# Mutating a nanobody against a DUF3489 domain-containing protein

The target is a DUF3489 domain-containing protein from Phyllobacteriaceae.

Target sequence: MPTTPDTAPKASRSVGATPTKADLMLKKLKSAKGATIEAMMEATGWQAHSVRGFLSGTVKKKFGLSLTSEAGKDGIRRYRIGNGVAAEG

Starting nanobody, numbered sequentially along its chain: EVQLVESGGGLVQAGGSLRLFCAASGFTVSNRPFAWLRQAPGKRREWVALILESGSTFYADSVKDRFTISRDNAKNTVSLQMNSLKPEDTAIYFCARPLGNGRYLWGQGTQVTVSS

In silico complex, binder last:
């Protein structure tokens, strides 16, 4: 057995090619149109309460990002990361 | 003891490039999210770039494809490469570490001025 543990296949885990659920969520929230709760559930496989918990706990608290939501003229509520930060209010 | 210190700001002509650095002391930059933010005269501070623990990066639409955030664990720094600079990029740029409670640890900022 080779004894070079620094050659362990850590490089086999590809950052960016295997996005985390946080990556998927931020991508949707950053888009121009934002995301509905349903779209975020579909992208992550999470139930609605888990999506809402991520918005409040991870996006706003852990990352400190500003989160907005608005119902469009079509009546569909979409969430977006705004240009500001959560602590500025 | 725990600090972030930005550097690398200055005056640059439109179309030019500039690289900002953020040196962390009292903690390591690895395995943490970091952000660059900016505040233009008379405007609110806005986020510019975010790097996650995973290494994934996200950018404000106004700087996408022109700015690149990166992390250097060996130097314990976070940097922002800014290309194709425009006068509207003029601002004080801040490195920030989210603290997990909706607040940030801020650096003091470094001025970037882009002239036409």
């Amino acid at each position: 057995m080779p004894t070079t543990p620094d050659t362990a296949p850590k490089a086999s885990r590809s950052v960016g090619a295997t996005p985390t659920k946080a990556d998927l969520m931020l991508k949707k929230l950053k888009s121009a149109k934002g995301a509905t709760i349903e779209a975020m559930m579909e992208a992550t496989g999470w139930q609605a309460h888990s999506v809402r918990g991520f918005l409040s706990g991870t996006v706003k608290k852990k990352f400190g990002l500003s989160l907005t939501s608005e119902a469009g003229k079509d009546g569909i509520r979409r969430y977006r990361i705004g240009n500001g930060v959560a602590a500025e209010g | 003891e725990v600090q972030l210190v930005e550097s690398g700001g200055g005056l640059v002509q439109a179309g030019g490039s500039l690289r900002l650095f953020c040196a962390a002391s009292g903690f390591t930059v690895s395995n943490r999210p970091f952000a660059w933010l900016r505040q233009a005269p008379g405007k609110r501070r806005e986020w510019v770039a975010l790097i996650l623990e995973s290494g994934s990066t996200f950018y404000a639409d106004s700087v996408k494809d022109r700015f690149t955030i990166s992390r250097d664990n060996a130097k314990n720094t976070v940097s922002l490469q800014m290309n194709s600079l425009k006068p509207e990029d003029t601002a004080i740029y801040f490195c920030a570490r989210p603290l997990g409670n909706g607040r940030y640890l801020w650096g003091q900022g470094t001025q970037v001025t882009v002239s036409s």

All structures and outcomes here are computed predictions, not measurements, and real binding may differ.

## Trial 1: G102Q

Q: The binder's Gly102, in CDR3, forms a backbone-to-backbone hydrogen bond with target Lys61. What happens when it becomes glutamine?

A: Predicted binding is weaker than for the starting design, which remains the running best. The variant has no reliable modelled placement, so its contacts and the cause of the loss are unknown.

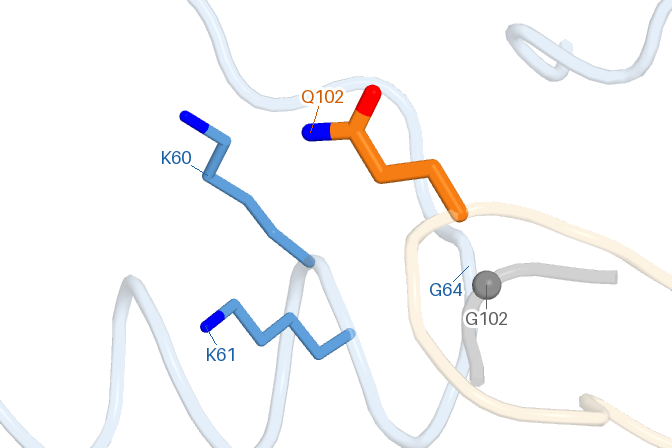
G102Q beside target Lys60, Lys61 and Gly64, with the old side chain gray, the new one orange and target residues blue. Throughout, dashed lines are the polar contacts of just the one model drawn; the text follows the consensus of the predictions, so the two can differ.

## Trial 2: L50I+N101E

Q: Leu50 in CDR2 grazes target Leu26 and Leu65, while Asn101 in CDR3 bonds backbone to backbone with target Lys61. How do isoleucine and glutamate fare together?

A: The predicted effect is negative. Isoleucine branches closer to the backbone and glutamate adds a charge, but with the docking uncertain, neither can be singled out.

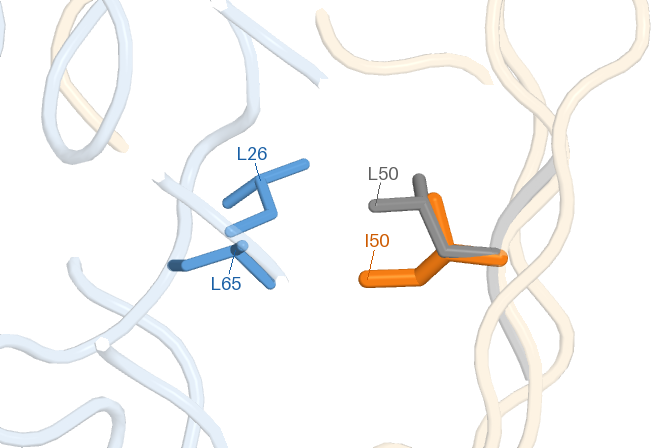
L50I near target Leu26 and Leu65, with the variant laid onto the earlier pose.

## Trial 3: F58Y

Q: The ring of CDR2's Phe58 lies along a target helix, against Asp23, Leu26, Lys27 and Lys30. What does adding a hydroxyl do?

A: The modelled interaction gets weaker, and no dependable pose emerges. Leucine and the carbon stems of lysines offer a nonpolar surface, which may suit a plain ring better than a polar group.

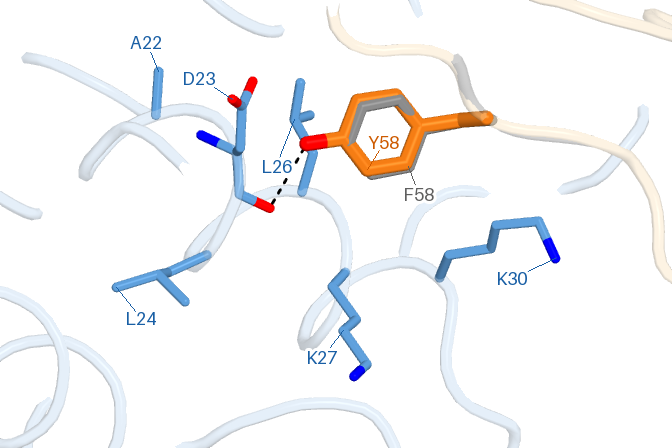
F58Y with target Asp23, Leu26, Lys27 and Lys30.

## Trial 4: S54G

Q: Ser54 in CDR2 only brushes target Val15, Thr20 and Asp23. What follows from removing its side chain?

A: Predicted binding is weaker, and the variant's position is unresolved. A small hydroxyl near the target's aspartate may be more useful than such light contact suggests.

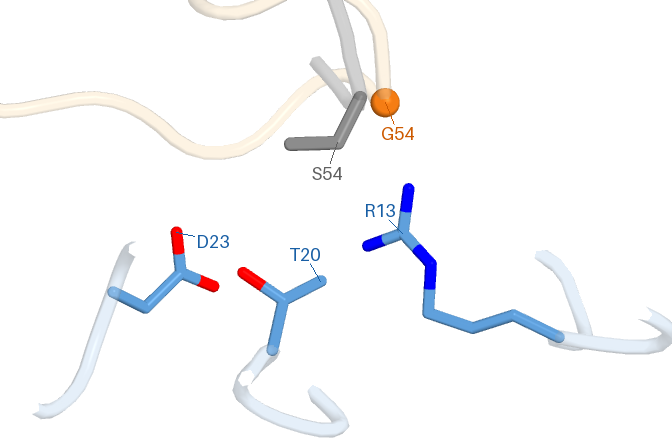
S54G near target Arg13, Thr20 and Asp23.

## Trial 5: G102L

Q: How does leucine do in place of the binder's Gly102, the backbone partner of target Lys61?

A: The predicted effect is negative. Again there is no trustworthy pose to explain it. The starting interface may simply be easy to unsettle, so this need not mean that only glycine fits.

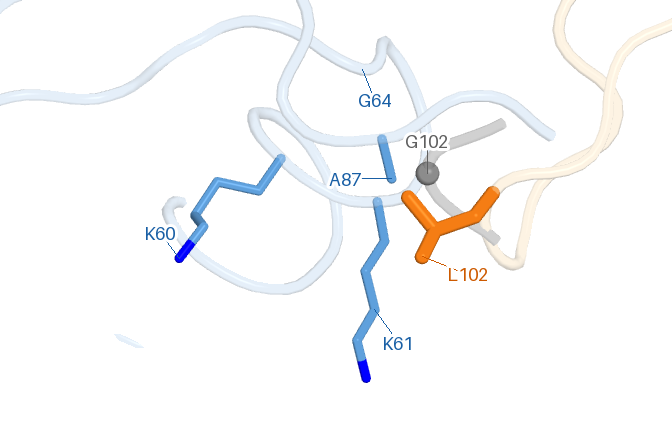
G102L with target Lys60, Lys61, Gly64 and Ala87.

## Trial 6: S54M

Q: The binder's Ser54 sits at the edge of target Val15, Thr20 and Asp23. What does the longer, nonpolar methionine bring?

A: It brings weaker predicted binding and an uncertain placement. Methionine and glycine differ greatly in size but both lack serine's hydroxyl, which may be what this polar spot favors.

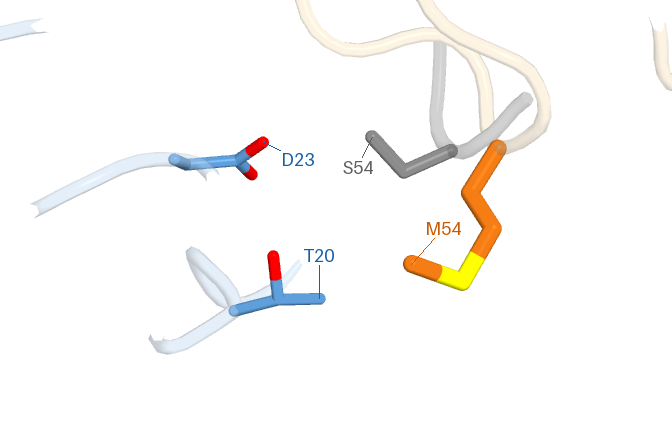
S54M near target Thr20 and Asp23.

## Trial 7: F58Y+Y59R

Q: In CDR2, Phe58 covers target Asp23, Leu26, Lys27 and Lys30, and the backbone of Tyr59 hydrogen-bonds to that same Lys30. What if they become tyrosine and arginine?

A: The modelled interaction gets weaker, with no convincing pose. F58Y is already unfavorable alone, so arginine's share is unknown, although a positive charge near the target's lysines could be unhelpful.

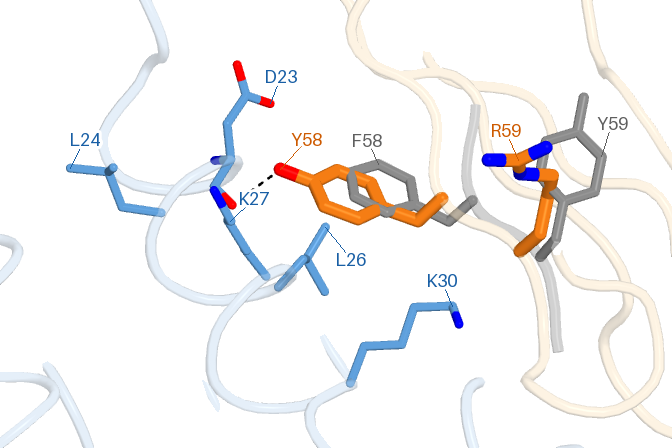
F58Y+Y59R with target Asp23, Leu26, Lys27 and Lys30.

## Trial 8: E53F+G102D

Q: Glu53 in CDR2 forms a salt bridge with target Lys62, and the binder's Gly102 bonds to the backbone of target Lys61. How do phenylalanine and aspartate compare?

A: Predicted binding is weaker, and the complex cannot be placed reliably. Phenylalanine cannot form the salt bridge, which is a plausible cost, but G102D may also contribute.

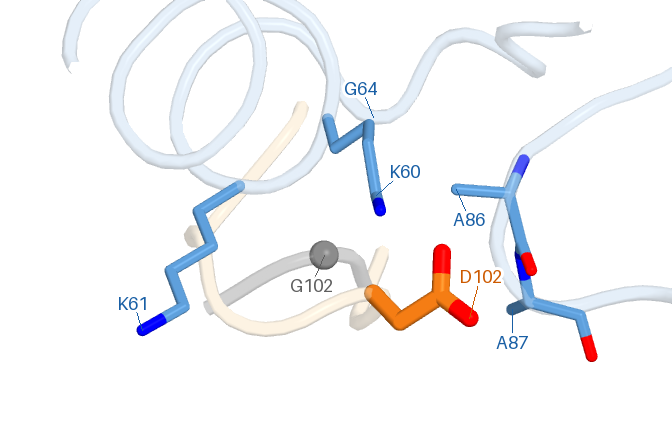
G102D near target Lys60, Lys61 and Ala87, with the variant laid onto the earlier pose.

## Trial 9: S54A+Y104Q

Q: The binder's Ser54 skims target Val15, Thr20 and Asp23. Tyr104 in CDR3 hydrogen-bonds to the backbone of target Phe63 and Gly64 and rests against Gly64 and Val85. What do alanine and glutamine do?

A: Their predicted effect is negative, so the starting design is still the running best. The pose is unclear. Losing either serine's hydroxyl or the nonpolar bulk at binder position 104 could be responsible.

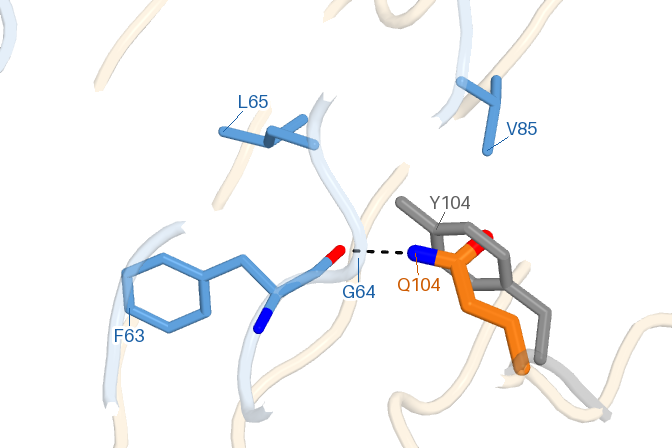
Y104Q with target Phe63, Gly64, Leu65 and Val85.

## Trial 10: P33Y+Y59D

Q: Pro33 in CDR1 leans on target Phe63, and the binder's Tyr59 reaches target Lys30 through its backbone. What comes of tyrosine at 33 and aspartate at 59?

A: Predicted binding is much stronger, and the pair is carried forward in a new running best. Tyr33 lies against target Phe63 and hydrogen-bonds to its backbone, while Asp59 keeps the backbone bond to target Lys30. The binder's Leu50, Leu52 and Pro98 gain contact with target Leu65, Asp23 and Lys62 respectively, though its Tyr104 loses the bond to target Gly64. A larger ring and a negative charge near lysine could both help, and this trial cannot separate them.

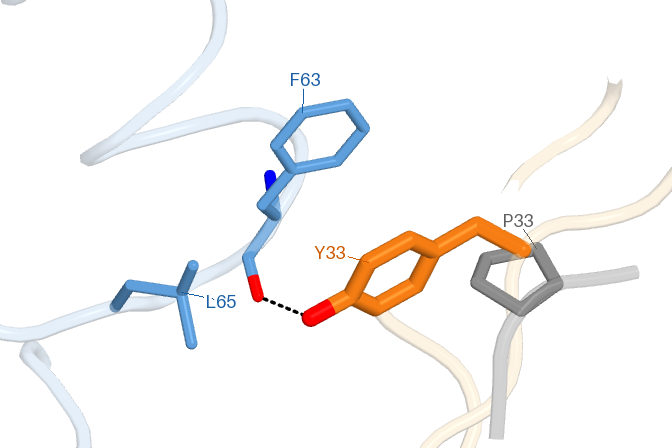
P33Y with target Phe63 and Leu65.

## Trial 11: Y33G

Q: The binder's Tyr33 now meets target Phe63 through both packing and a hydrogen bond. How does glycine compare?

A: The modelled interaction gets much weaker. Gly33 makes no lasting contact, and the binder's Leu52 and Pro98 lose their hold on target Asp23 and Lys62. The tyrosine side chain seems to support neighboring contacts as well as its own.

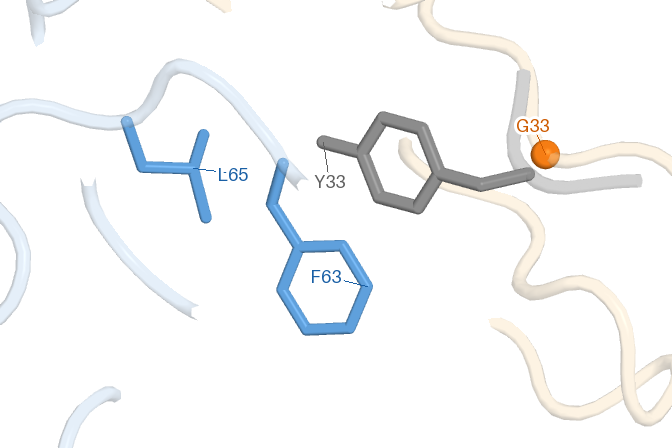
Y33G with target Phe63 and Leu65.

## Trial 12: Y33F

Q: The binder's Tyr33 offers its ring to target Phe63 and its hydroxyl to that residue's backbone. What if only the ring remains?

A: Predicted binding is about the same, and the running best keeps tyrosine. Phe33 still sits against target Phe63, without the hydrogen bond, and the binder's Trp47 loses contact with target Leu65. Together with Y33G, this suggests that the ring does most of the work.

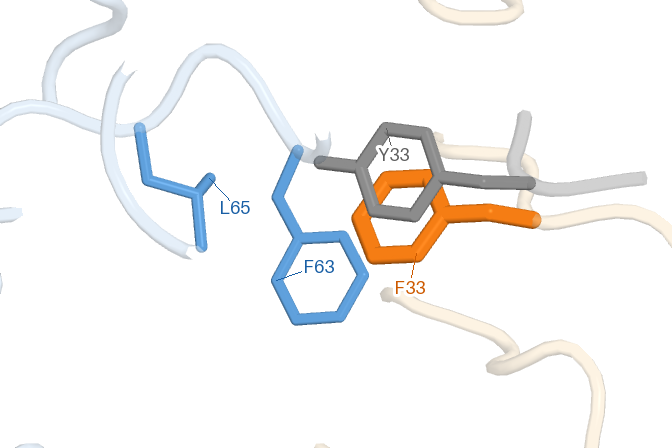
Y33F with target Phe63 and Leu65.

## Trial 13: Y104L

Q: In the running best, Tyr104 hydrogen-bonds to the backbone of target Phe63 and touches target Gly64 and Val85. What is the effect of leucine?

A: The predicted effect is positive, and Y104L joins the running best. Leu104 gives up the bond to target Phe63, stays against Val85 and gains a backbone-to-backbone bond with Gly89. A compact nonpolar side chain may let the target's C-terminal tail settle alongside CDR3.

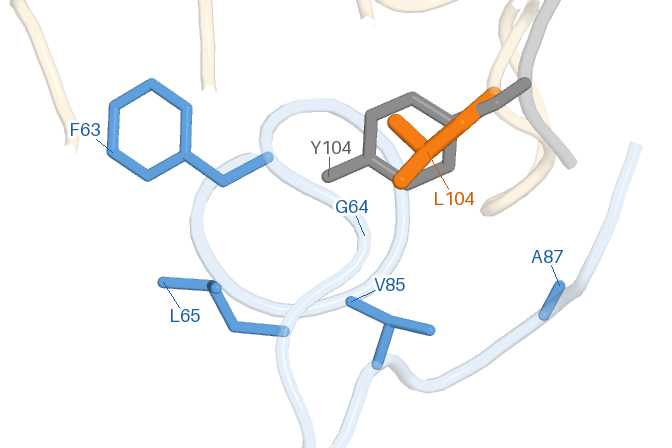
Y104L with target Phe63, Gly64, Val85 and Ala87.

## Trial 14: N101R

Q: The binder's Asn101 now makes only glancing contact with target Lys61. How does arginine fare there?

A: The modelled interaction gets stronger, so N101R is kept. Arg101 itself still just grazes target Lys61. Elsewhere, the binder's Trp47 gains contact with target Ile81, its Leu104 trades target Val85 for Ala87, and its Arg45 loses a salt bridge with target Glu88. These contacts do not clearly explain the gain, which may be indirect.

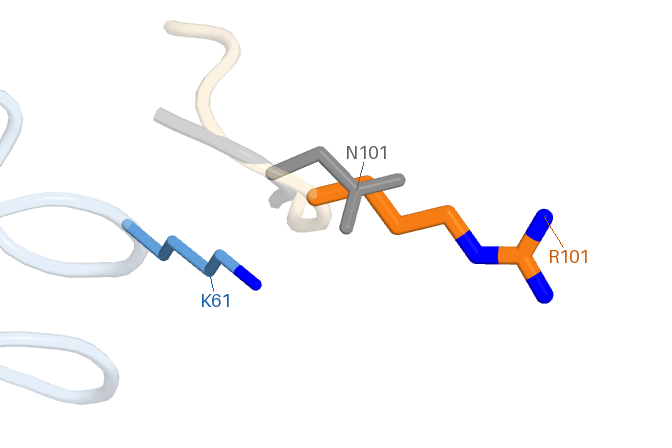
N101R beside target Lys61.

## Trial 15: L52I

Q: Leu52 in CDR2 nestles against target Ala22, Asp23 and Phe63. What happens with its isomer, isoleucine?

A: Predicted binding is weaker, and leucine stays. Ile52 keeps those partners and also reaches target Leu26, so the contacts do not account for the loss. Branching next to the backbone may suit this loop less well.

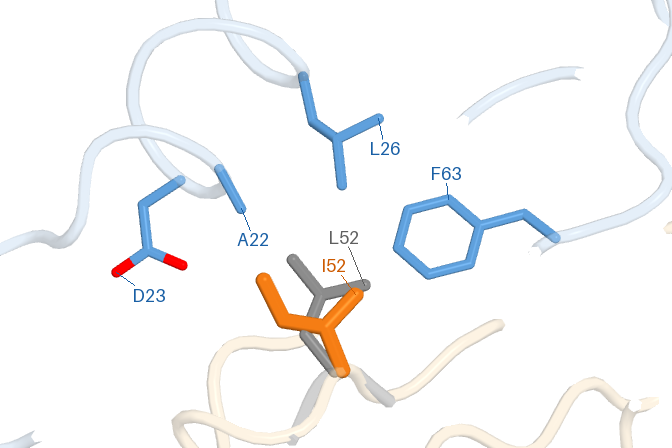
L52I with target Ala22, Asp23, Leu26 and Phe63.

## Trial 16: L104G

Q: The binder's Leu104 now touches target Gly64 and Ala87 and bonds backbone to backbone with target Glu88. What does glycine do here?

A: The predicted effect is strongly negative. Gly104 has no persistent contact, the pose shifts, and the binder's Pro98 moves from target Lys62 to Phe63. Even the backbone bond disappears, suggesting that leucine's side chain holds this region in place.

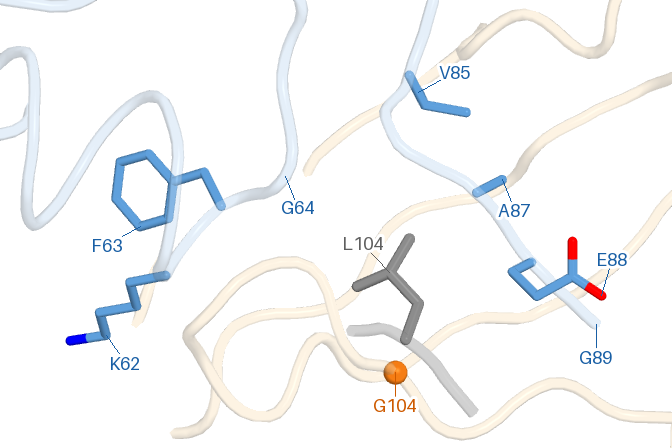
L104G with target Phe63, Gly64, Val85, Ala87 and Glu88.

## Trial 17: S56G+G102Q

Q: Ser56 in CDR2 hydrogen-bonds to target Asp23, and the binder's Gly102 pairs with the backbone of target Lys61. What do glycine at 56 and glutamine at 102 do together?

A: The modelled interaction gets weaker, and neither is kept. Gly56 loses the bond and merely brushes target Asp23. Gln102 retains the link to target Lys61, adds bonds to the backbone of Ala86 and Glu88, and lies against Ala86 and Ala87. The missing serine hydroxyl may outweigh these additions, but G102Q is also unfavorable alone in the starting design, so either could be responsible.

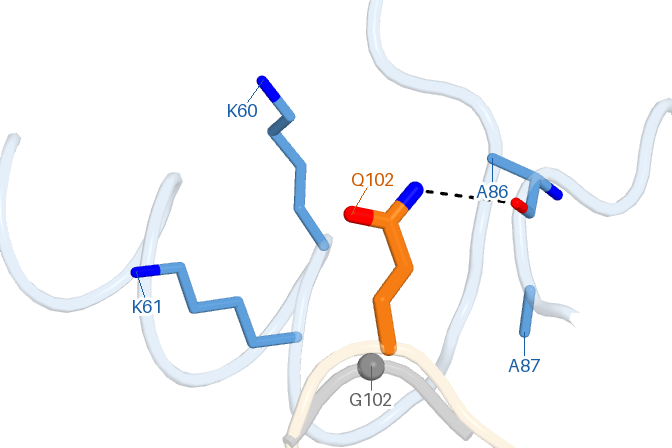
G102Q with target Lys60, Lys61, Ala86 and Ala87.

## Trial 18: F58Q

Q: The binder's Phe58 presses against target Leu26, Lys27 and Lys30. How does the polar side chain of glutamine compare?

A: Predicted binding is much weaker. Gln58 hydrogen-bonds to target Asp23 and Lys30, and the binder's Asp59 gains a salt bridge with that lysine. However, the ring's packing is gone, the binder's Trp47 loses target Lys30 and Ile81, and its Ser56 loses the bond to target Asp23. The new polar links apparently cannot replace nonpolar cover of this helix.

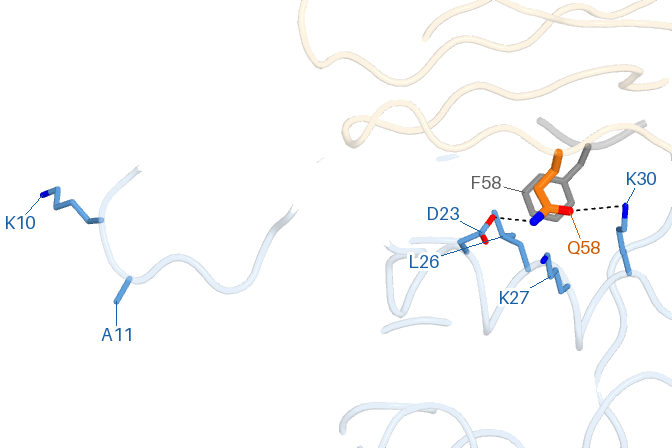
F58Q with target Asp23, Leu26, Lys27 and Lys30.

## Trial 19: G102Y

Q: The binder's Gly102 holds target Lys61 through the backbone alone. What changes with a bulky tyrosine?

A: The predicted effect is roughly neutral, and the running best keeps glycine. Tyr102 preserves that bond, adds a backbone bond with target Glu88 and lies along target Lys60 and Lys61. This design evidently has room for a large side chain here, but the added contacts bring no clear benefit.

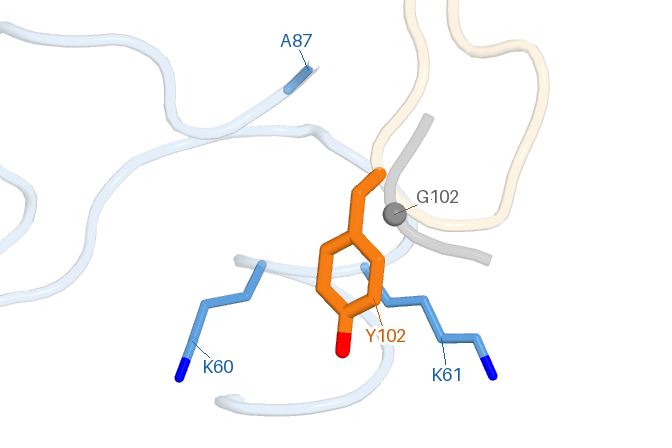
G102Y with target Lys60, Lys61 and Ala87.

## The resulting design

The best design overall carries P33Y+Y59D+N101R+Y104L. Its predicted binding is much stronger than that of the starting nanobody, and its interface is modelled with confidence.

Final sequence: EVQLVESGGGLVQAGGSLRLFCAASGFTVSNRYFAWLRQAPGKRREWVALILESGSTFDADSVKDRFTISRDNAKNTVSLQMNSLKPEDTAIYFCARPLGRGRLLWGQGTQVTVSS

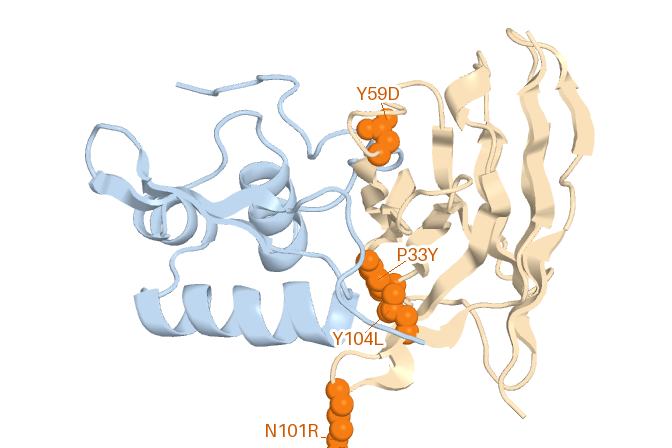
The whole final complex, with the target pale blue, the binder pale orange and the side chains that differ from the start as orange spheres.

## What this target wants from a binder

The predictions favor nonpolar side chains at binder positions 33, 58 and 104. Position 33 needs a ring against target Phe63, and tyrosine and phenylalanine serve about equally. Position 58 prefers phenylalanine over the target's Leu26, Lys27 and Lys30. Position 104 does best with leucine, between target Gly64 and Ala87. Leucine is also preferred to isoleucine at 52. The framework's Trp47, never mutated, spans target Lys30, Leu65, Ile81 and Asn83.

Around this packing, the favored design has small hydroxyl side chains, Ser54 and Ser56, bonded to target Asp23. Its acidic Glu53 and Asp61 pair with target Lys62 and Lys30, and its Gly102 bonds to the backbone of target Lys61. Arg101 is favored for unclear reasons, while Asp59 belongs to the best design without its own contribution being established.

The predictions argue against glycine at 33 or 104, tyrosine or glutamine at 58, and removing the hydroxyl at 54. No side chain tried at 102 improves on glycine, and extra contacts or hydrogen bonds do not by themselves mean stronger predicted binding.